# Reading a cyclase surface through changes to a minibinder

A tryptophan, the bulkiest of the amino acids, sits on one of the helices of our target, a cyclase from an unclassified Actinomycetospora. Around it lies a largely hydrophobic patch bordered by polar side chains and loops. Our starting point against this site is a 93-residue helical minibinder.

Target sequence: MARLLIEHRVADYERWLQAFDSDLNADGTDGDEFRRKLGVRRYHVMRGADDPNLVLIDMEYDSPQQAEAHLDTMRGIWGQVEGKVIFGPQGRVVETTREREL

Starting binder: DKKEEKKKAILFFYLFFFAYLAIDHFFSENKDDLSDEDVRDVFDFLREFKKSGGSKDALIRLLDKIERKFKDKDKRVREEVRSILESLAEFLQ

Folding the sequences together gives this model.
Amino acid sequence: MARLLIEHRVADYERWLQAFDSDLNADGTDGDEFRRKLGVRRYHVMRGADDPNLVLIDMEYDSPQQAEAHLDTMRGIWGQVEGKVIFGPQGRVVETTREREL
Amino acid sequence: DKKEEKKKAILFFYLFFFAYLAIDHFFSENKDDLSDEDVRDVFDFLREFKKSGGSKDALIRLLDKIERKFKDKDKRVREEVRSILESLAEFLQ
């Protein structure tokens, strides 16, 4: 399993989250349908405790190749949108080396 | 080529996502200049664009509809949204 970690700031977290959820579709699930087709199995969207407009996203993929392809595409787009609606976008593909429930 | 088709689908989804985010940001900054009907019409344009699969012709029609809707409004905001959408369109080519 591979993970894509994404970080950026936004101008307004709640409005960014609405866009991420995409309420333009009747049931708001079209974005998740697309993410499933990309190979995303599970994801977390998180905000900074000390900076509520700092967004972190953790996406779990079936393979590192899918995660890397997704990241490469996002990097191509980030250069066009930075400084307008998102700020300082960064991403990296990682692997989970330890997981425990305590 | 299935690999190229998948890449285009990924690009289109993110172009749509950022177009939506840019339009939503435009609405939040220009509430006093927008009626409820204007907001509804823009979202309808975006849905039509999404259903089209994001072709260049569909993007041009979307940009034209946005410009006509707001041609007598704040030129700066209209140009910002147009710039975002046009920059993203280069990835469709």
């Amino acid at each position: 399993m591979a993970r894509l970690l994404i970080e950026h700031r936004v101008a307004d977290y709640e409005r960014w989250l609405q866009a991420f959820d995409s309420d333009l579709n009747a049931d708001g699930t079209d974005g998740d349908e697309f993410r499933r087709k990309l190979g995303v199995r599970r994801y977390h969207v998180m905000r900074g405790a000390d900076d509520p407009n700092l967004v972190l996203i953790d996406m779990e993929y079936d393979s590192p190749q899918q995660a890397e392809a997704h990241l490469d595409t996002m990097r191509g787009i980030w250069g066009q949108v930075e400084g307008k609606v998102i700020f300082g976008p960064q991403g990296r593909v990682v692997e989970t080396t330890r997981e425990r429930e305590l | 080529d299935k690999k190229e088709e998948k890449k285009k689908a990924i690009l289109f989804f993110y172009l749509f996502f950022f177009a939506y985010l840019a339009i939503d940001h435009f609405f939040s900054e220009n509430k006093d200049d927008l009626s409820d009907e204007d907001v509804r019409d823009v979202f309808d344009f975006l849905r039509e664009f999404k259903k089209s699969g994001g072709s260049k012709d569909a993007l041009i029609r979307l940009l034209d509809k946005i410009e006509r809707k707001f041609k007598d409004k704040d030129k700066r905001v209209r140009e910002e949204v147009r710039s975002i959408l046009e920059s993203l369109a280069e990835f469709l080519q």

Nothing here has been tested at the bench: structures and binding effects alike come from a model.

The binder's first helix supplies most of the starting contacts, running from the target's F34 and T73 past I77 to W16 and R15. Helix 2 reaches the target loop around L24, and helix 4 meets the target's Q80. Each design makes several replacements in the parent sequence, meaning the best binder so far, so its outcome belongs to the whole set.

## Design 1: A22→P, K50→L, S83→Q

Together, A22→P, K50→L and S83→Q are predicted to impair binding. The model cannot place this binder reliably, so explanations are inferences. Leucine cannot make K50's hydrogen bond to target N25, and proline probably disturbs helix 1. Position 83 has no stable contact to lose.

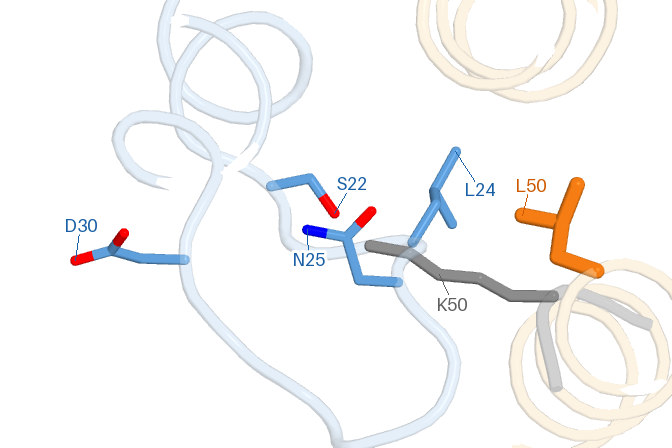
K50→L beside target S22, L24 and N25, with the old side chain gray, the new one orange and target residues blue. In every panel, a dashed line is a polar contact in that particular model; the discussion ignores those that don't recur across predictions.

## Design 2: I10→R, F13→I, F17→Y

With I10→R, F13→I and F17→Y, predicted affinity falls, and no dependable pose emerges. In the parent, I10 rests against target F34, L38 and T73, a mostly greasy spot that may suit a charge poorly. Isoleucine removes the ring facing target G31 and F34, while tyrosine brings a hydroxyl toward target W16, A19 and F20.

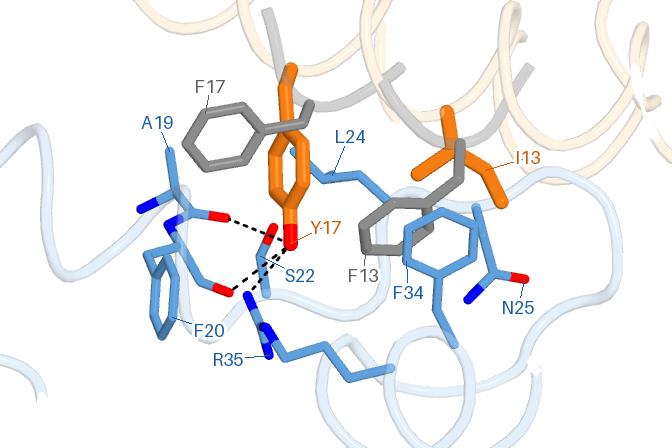
F17→Y and F13→I near target A19, F20 and F34.

## Design 3: Y14→W, L21→I, F43→R

The combination of Y14→W, L21→I and F43→R is predicted to be harmful. Its placement is uncertain. Y14 hydrogen-bonds to target H70 and lies against M74 and I77, a fit the larger tryptophan may not reproduce. Arginine puts a charge where F43 meets target L24, whereas position 21 stays hydrophobic.

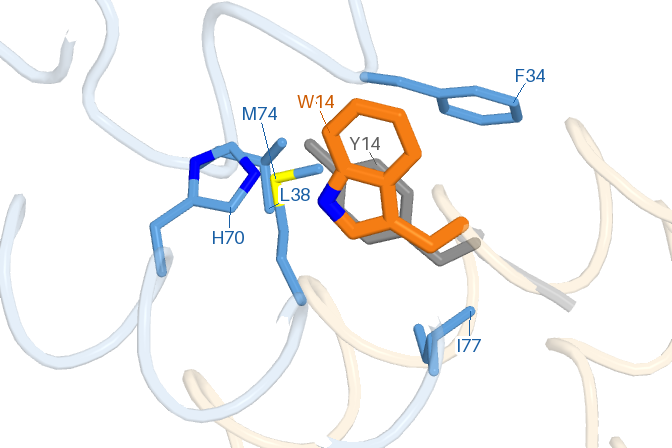
Y14→W among target H70, M74 and I77.

## Design 4: I10→V, F13→Y, F18→Y

I10→V, F13→Y and F18→Y are predicted to improve binding, and all three enter the parent sequence. V10 still reaches target F34, L38 and T73, and Y18 keeps the old ring's hold on target I77, V81 and I86. Y13 stays on target F34 but leaves G31. These conservative changes preserve most of the packing, though the contacts do not explain the gain.

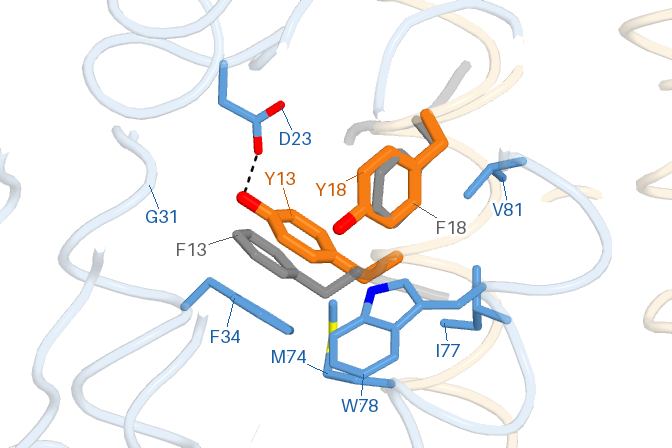
F18→Y and F13→Y with target F34, I77 and V81.

## Design 5: K6→E, Y18→M, L21→T

Predicted affinity falls sharply with K6→E, Y18→M and L21→T. The pose is unresolved. Methionine gives up the flat ring on target I77, V81 and I86, and threonine offers target W16, A19 and V85 a smaller, more polar partner. Both plausibly weaken packing, and K6→E reverses a charge that only grazes target K37.

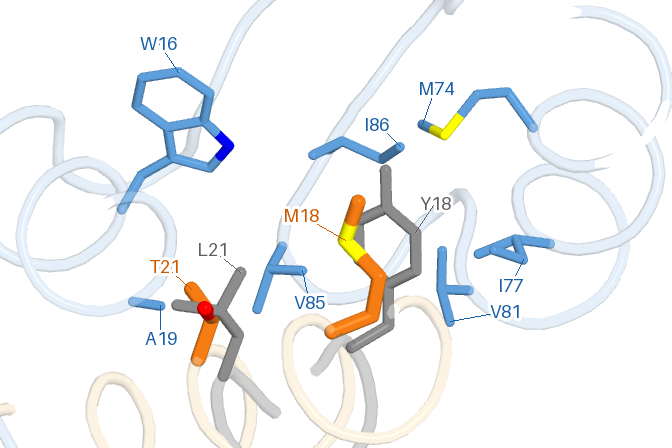
Y18→M and L21→T near target W16, I77 and V85.

## Design 6: Y20→K, L21→I, L92→V

Making Y20→K, L21→I and L92→V is predicted to boost binding greatly, and this becomes the parent sequence. K20 keeps target A19 and L24 and adds S22, perhaps because lysine combines a nonpolar stem with a tip suited to a polar edge. I21 retains target W16, A19 and V85, so isoleucine can work here despite design 3. V92 stays off the interface.

Elsewhere, binder Y13 regains target G31, Y18 adds target V85, and S87 hydrogen-bonds to target K84. The gain comes even though binder D24 loses its salt bridge to target R15 and H25 leaves target V85.

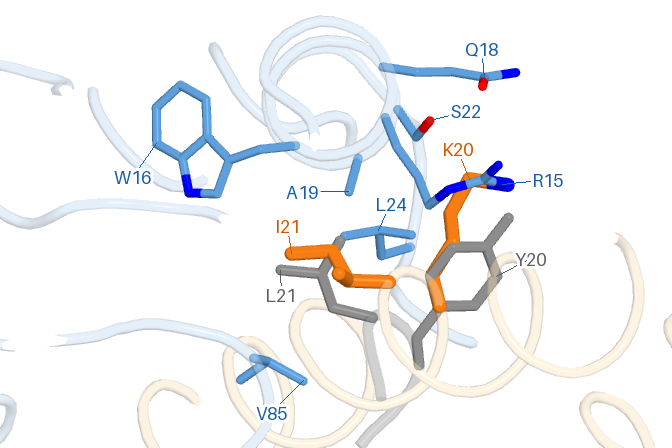
L21→I and Y20→K facing target W16, A19, S22 and L24.

## Design 7: K20→H, S28→W, E90→L

K20→H, S28→W and E90→L are predicted to diminish binding severely. The shorter H20 loses target S22, while W28 and L90 settle against target R15 and Q80, respectively. The binder shifts: Y13 trades target G31 for L38 and a hydrogen bond to R35, and both V10 and Y14 leave target F34. New peripheral contacts may be poor compensation for disturbing helix 1.

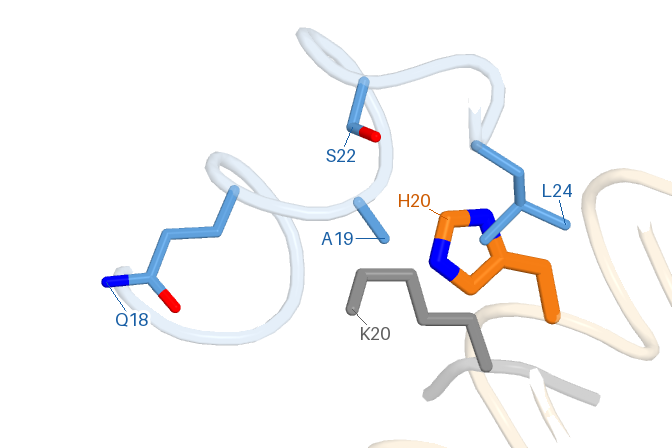
K20→H beside target A19, S22 and L24.

## Design 8: D1→S, K2→F, H25→G, F91→I

Predicted affinity rises with D1→S, K2→F, H25→G and F91→I, which all carry forward. Positions 1 and 2 make no lasting target contact. G25 only brushes target R15, where histidine had rested, and I91 keeps target I77 while releasing Q80 and V81. These positions shed contacts, so the reason for the gain is unclear.

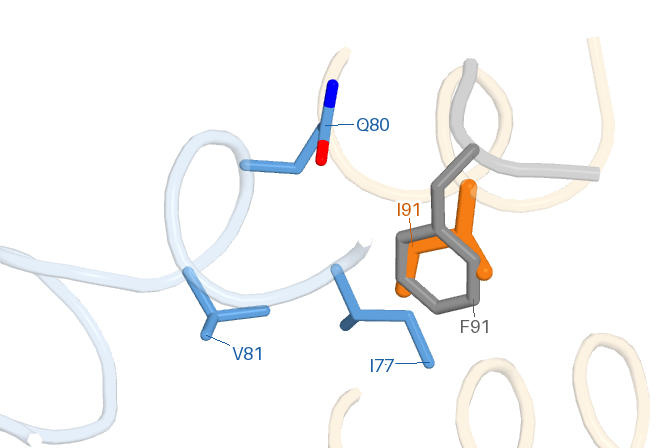
F91→I next to target I77, Q80 and V81.

## Design 9: F12→L, K20→R, L88→R

The set F12→L, K20→R and L88→R is predicted to be very harmful. Arginine preserves the charge at 20 but merely skims target Q18, S22 and L24, suggesting that lysine's shape matters. L12 loses a faint contact with target A26, R88 grazes target V85 instead of V81, and binder S87 loses its hydrogen bond to target K84.

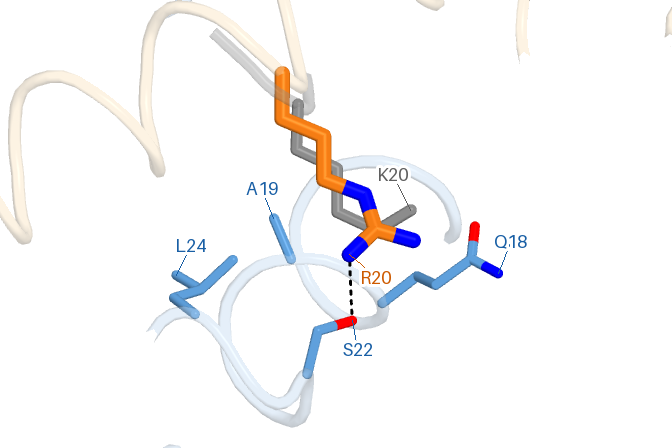
K20→R alongside target Q18, A19, S22 and L24.

## Design 10: K7→L, L11→F, F16→Y

K7→L, L11→F and F16→Y are predicted to impair binding substantially. Position 7 stays marginal at target T73, and Y16 moves from target N25 and A26 to L24. F11 keeps target I77, but binder I91 loses it, possibly crowded out by the ring. A new hydrogen bond from binder Y18 to target W78 does not rescue the design.

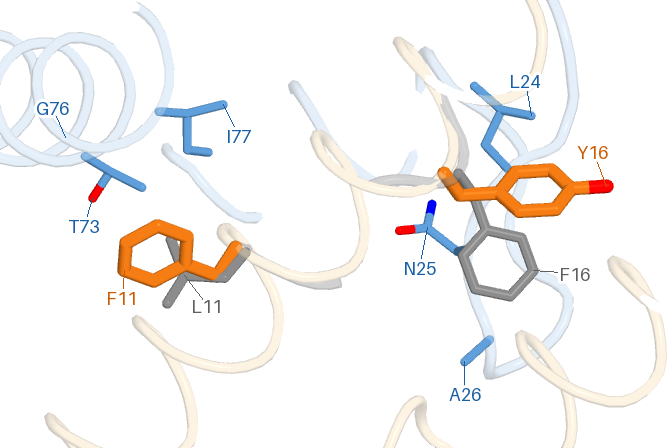
L11→F and F16→Y with target L24, N25, A26 and I77.

## Design 11: K7→R, Y18→H, I91→L

With K7→R, Y18→H and I91→L, predicted affinity falls. H18 holds target V81 and V85 but lets go of I77 and I86, so a smaller, more polar ring seems to cover this hydrophobic patch less well. L91 keeps target I77 and adds Q80, while R7 has no persistent contact.

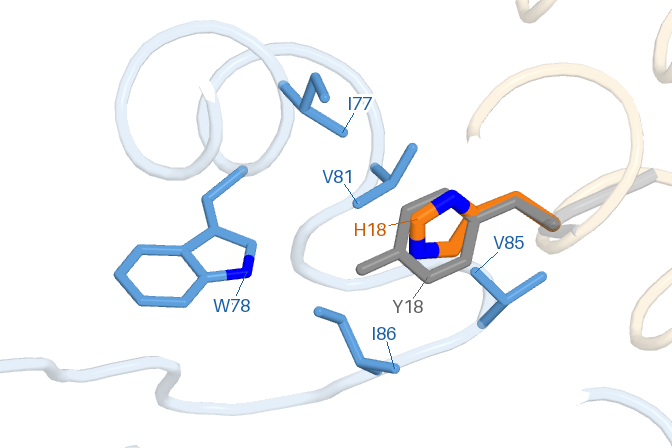
Y18→H among target I77, V81, V85 and I86.

## Design 12: Y14→L, F16→D, I21→V

Y14→L, F16→D and I21→V are predicted to diminish binding greatly. The model finds no convincing arrangement. Leucine cannot supply Y14's hydrogen bond to target H70, aspartate replaces the ring against target N25 and A26, and valine offers less bulk to target W16. Any of these could contribute.

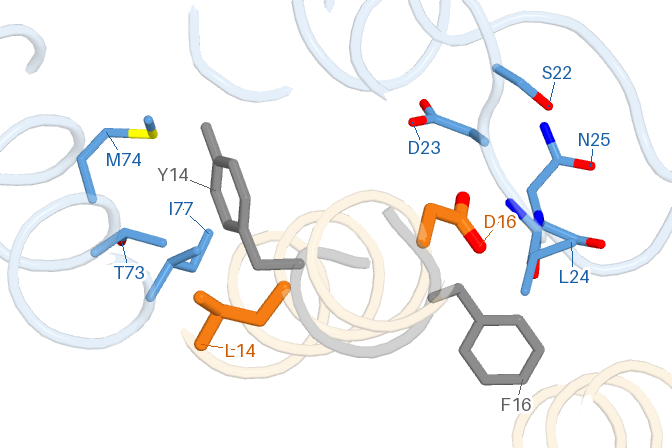
Y14→L and F16→D near target N25, M74 and I77.

## Design 13: V10→Y, Y18→L, I21→K, R47→N

Predicted affinity drops steeply under V10→Y, Y18→L, I21→K and R47→N. No trustworthy pose results. Tyrosine may be too large between target F34 and T73, position 18 loses its ring, and lysine puts a charge against target W16 and V85. R47 has only a glancing contact with target L24 to give up.

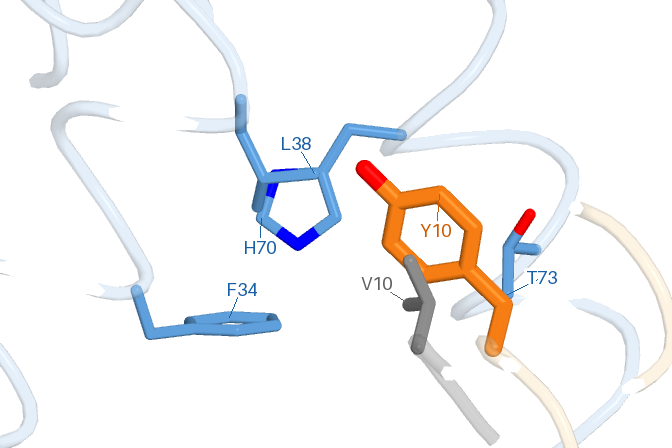
V10→Y near target F34 and T73, with the variant laid onto the earlier design's pose.

## Design 14: F12→R, F16→N, N30→Y

Combining F12→R, F16→N and N30→Y is predicted to be strongly harmful. N16 hydrogen-bonds to the backbone of target L24 but gives up the ring's contact with N25 and A26, which may be a poor trade. R12 and Y30 find no regular partner. Binder K50 gains a backbone hydrogen bond to target D23, while S28 loses its bond to target R15.

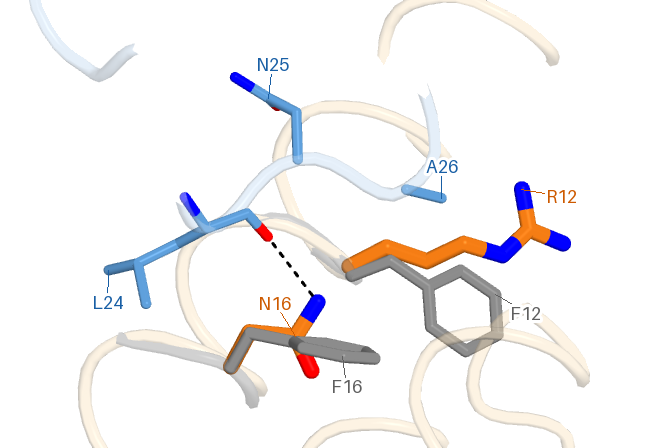
F16→N and F12→R beside target L24, N25 and A26.

## Design 15: D24→F, R47→V, K50→A, E90→V

D24→F, R47→V, K50→A and E90→V are predicted to impair binding badly. F24 leaves target R15 for Q18, A19 and S22, removing a negative charge from beside the arginine. V47, A50 and V90 lose their predecessors' contacts with target L24, A26 and Q80, respectively. Stripping these charged edge residues may outweigh new hydrogen bonds from binder Y18 to target W78 and K20 to target A19's backbone.

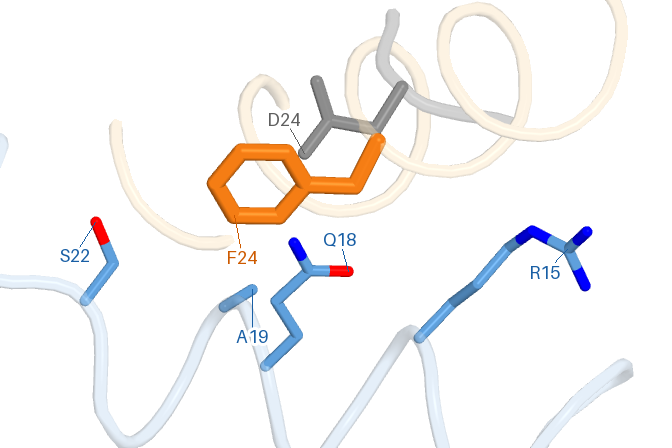
D24→F with target R15, Q18, A19 and S22.

## Design 16: F17→D, Y18→I, I21→S

A large fall in predicted affinity follows F17→D, Y18→I and I21→S. The binder's position is left in doubt. Aspartate and serine put small polar groups where F17 and I21 cover target W16 and A19, and isoleucine probably cannot span target I77 to I86 as Y18 does.

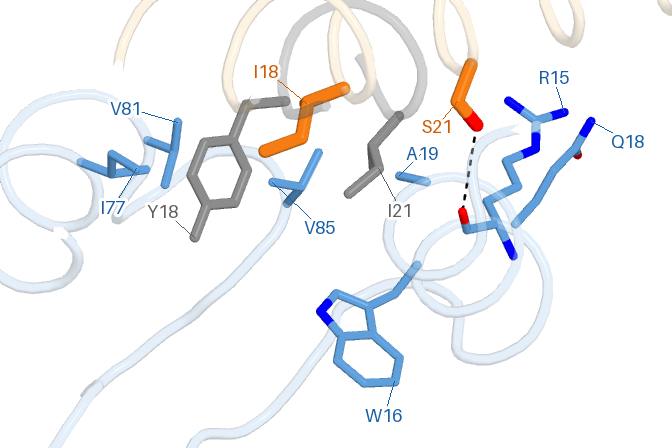
Y18→I and I21→S facing target W16, A19, I77 and V85.

## Design 17: F12→W, F17→A, S87→D

F12→W, F17→A and S87→D are predicted to be highly harmful, and the model settles on no reliable complex. Alanine would leave a gap against target W16, A19 and F20. Tryptophan enlarges a residue that only skirts target A26. Aspartate could in principle pair with target K84, S87's hydrogen-bond partner, but any benefit is hidden here.

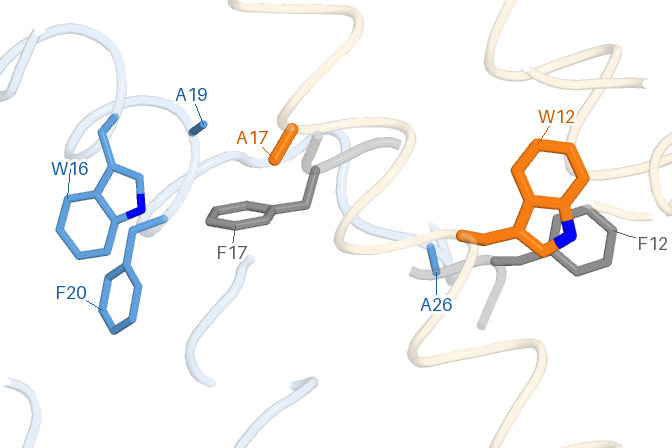
F17→A and F12→W near target W16, F20 and A26.

## Design 18: L11→K, F16→L, I21→L, S35→T

With L11→K, F16→L, I21→L and S35→T, predicted affinity falls a long way. K11 still meets target I77, but brings a charge to a nonpolar partner. L16 exchanges target N25 and A26 for L24. L21 keeps isoleucine's contacts and adds target R15, and T35 stays clear of the target, so positions 11 and 16 are the likelier causes.

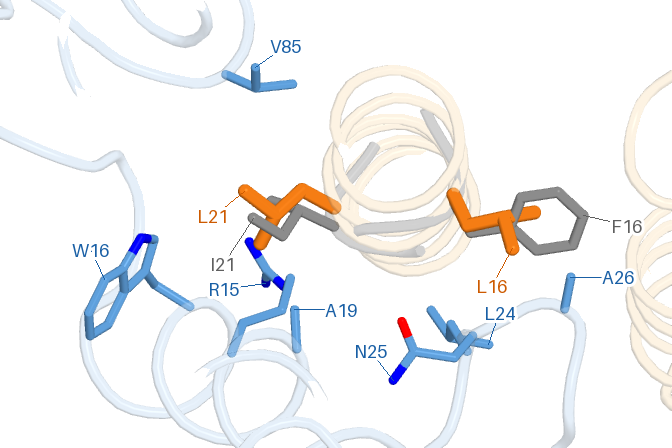
I21→L and F16→L with target R15, W16, L24 and N25.

## Design 19: F12→V, F17→W, E90→Y

F12→V, F17→W and E90→Y are predicted to diminish binding markedly. The pose cannot be established. Binder F12 and E90 touch the target only lightly, so suspicion falls on W17, which may be too bulky for the space beside target W16, A19 and F20.

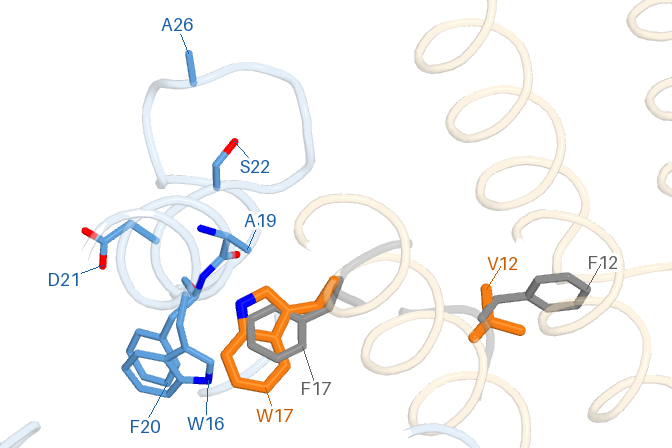
F17→W and F12→V beside target W16, A19, F20 and A26.

## What this target wants

The best binder is design 8, which also inherits the replacements of designs 4 and 6. Its interface is modelled with confidence, and its predicted binding is far better than the start's.

Final binder: SFKEEKKKAVLFYYLFFYAKIAIDGFFSENKDDLSDEDVRDVFDFLREFKKSGGSKDALIRLLDKIERKFKDKDKRVREEVRSILESLAEIVQ

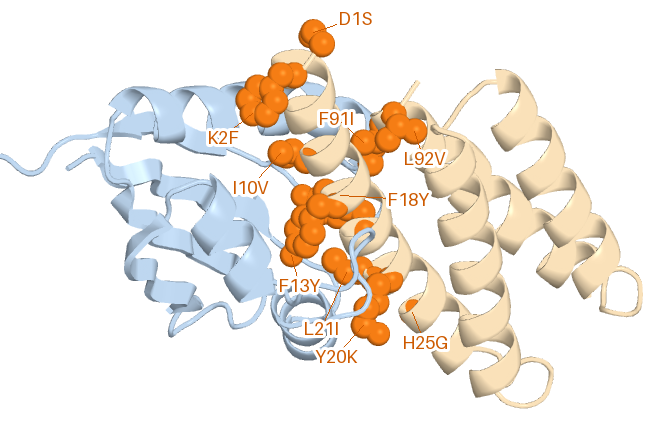
The final complex, with the target pale blue, the binder pale orange and side chains that differ from the start as orange spheres.

The predictions favor an aromatic and aliphatic face on binder helix 1, though no replacement is tested alone. They favor phenylalanine at 17 against target W16, A19 and F20, and tyrosine at 14 to pack and hydrogen-bond at target H70. Every design changing either loses a reliable pose. Tyrosine suits 18, across target I77, V81, V85 and I86, and 13, against target F34. Aliphatic side chains complete the face: valine at 10 by target F34, isoleucine or leucine at 21 by target W16, and L11 with helix 4's I91 on target I77.

Around the edges, the predictions favor binder F16 and K50 at the target's A26 loop, K20 by target S22, D24 and S28 by target R15, and S87 by target K84. They argue against charges in the hydrophobic center, shrinking or enlarging the rings at 14 and 17, and trading established packing for an extra hydrogen bond or a bulky contact at the rim.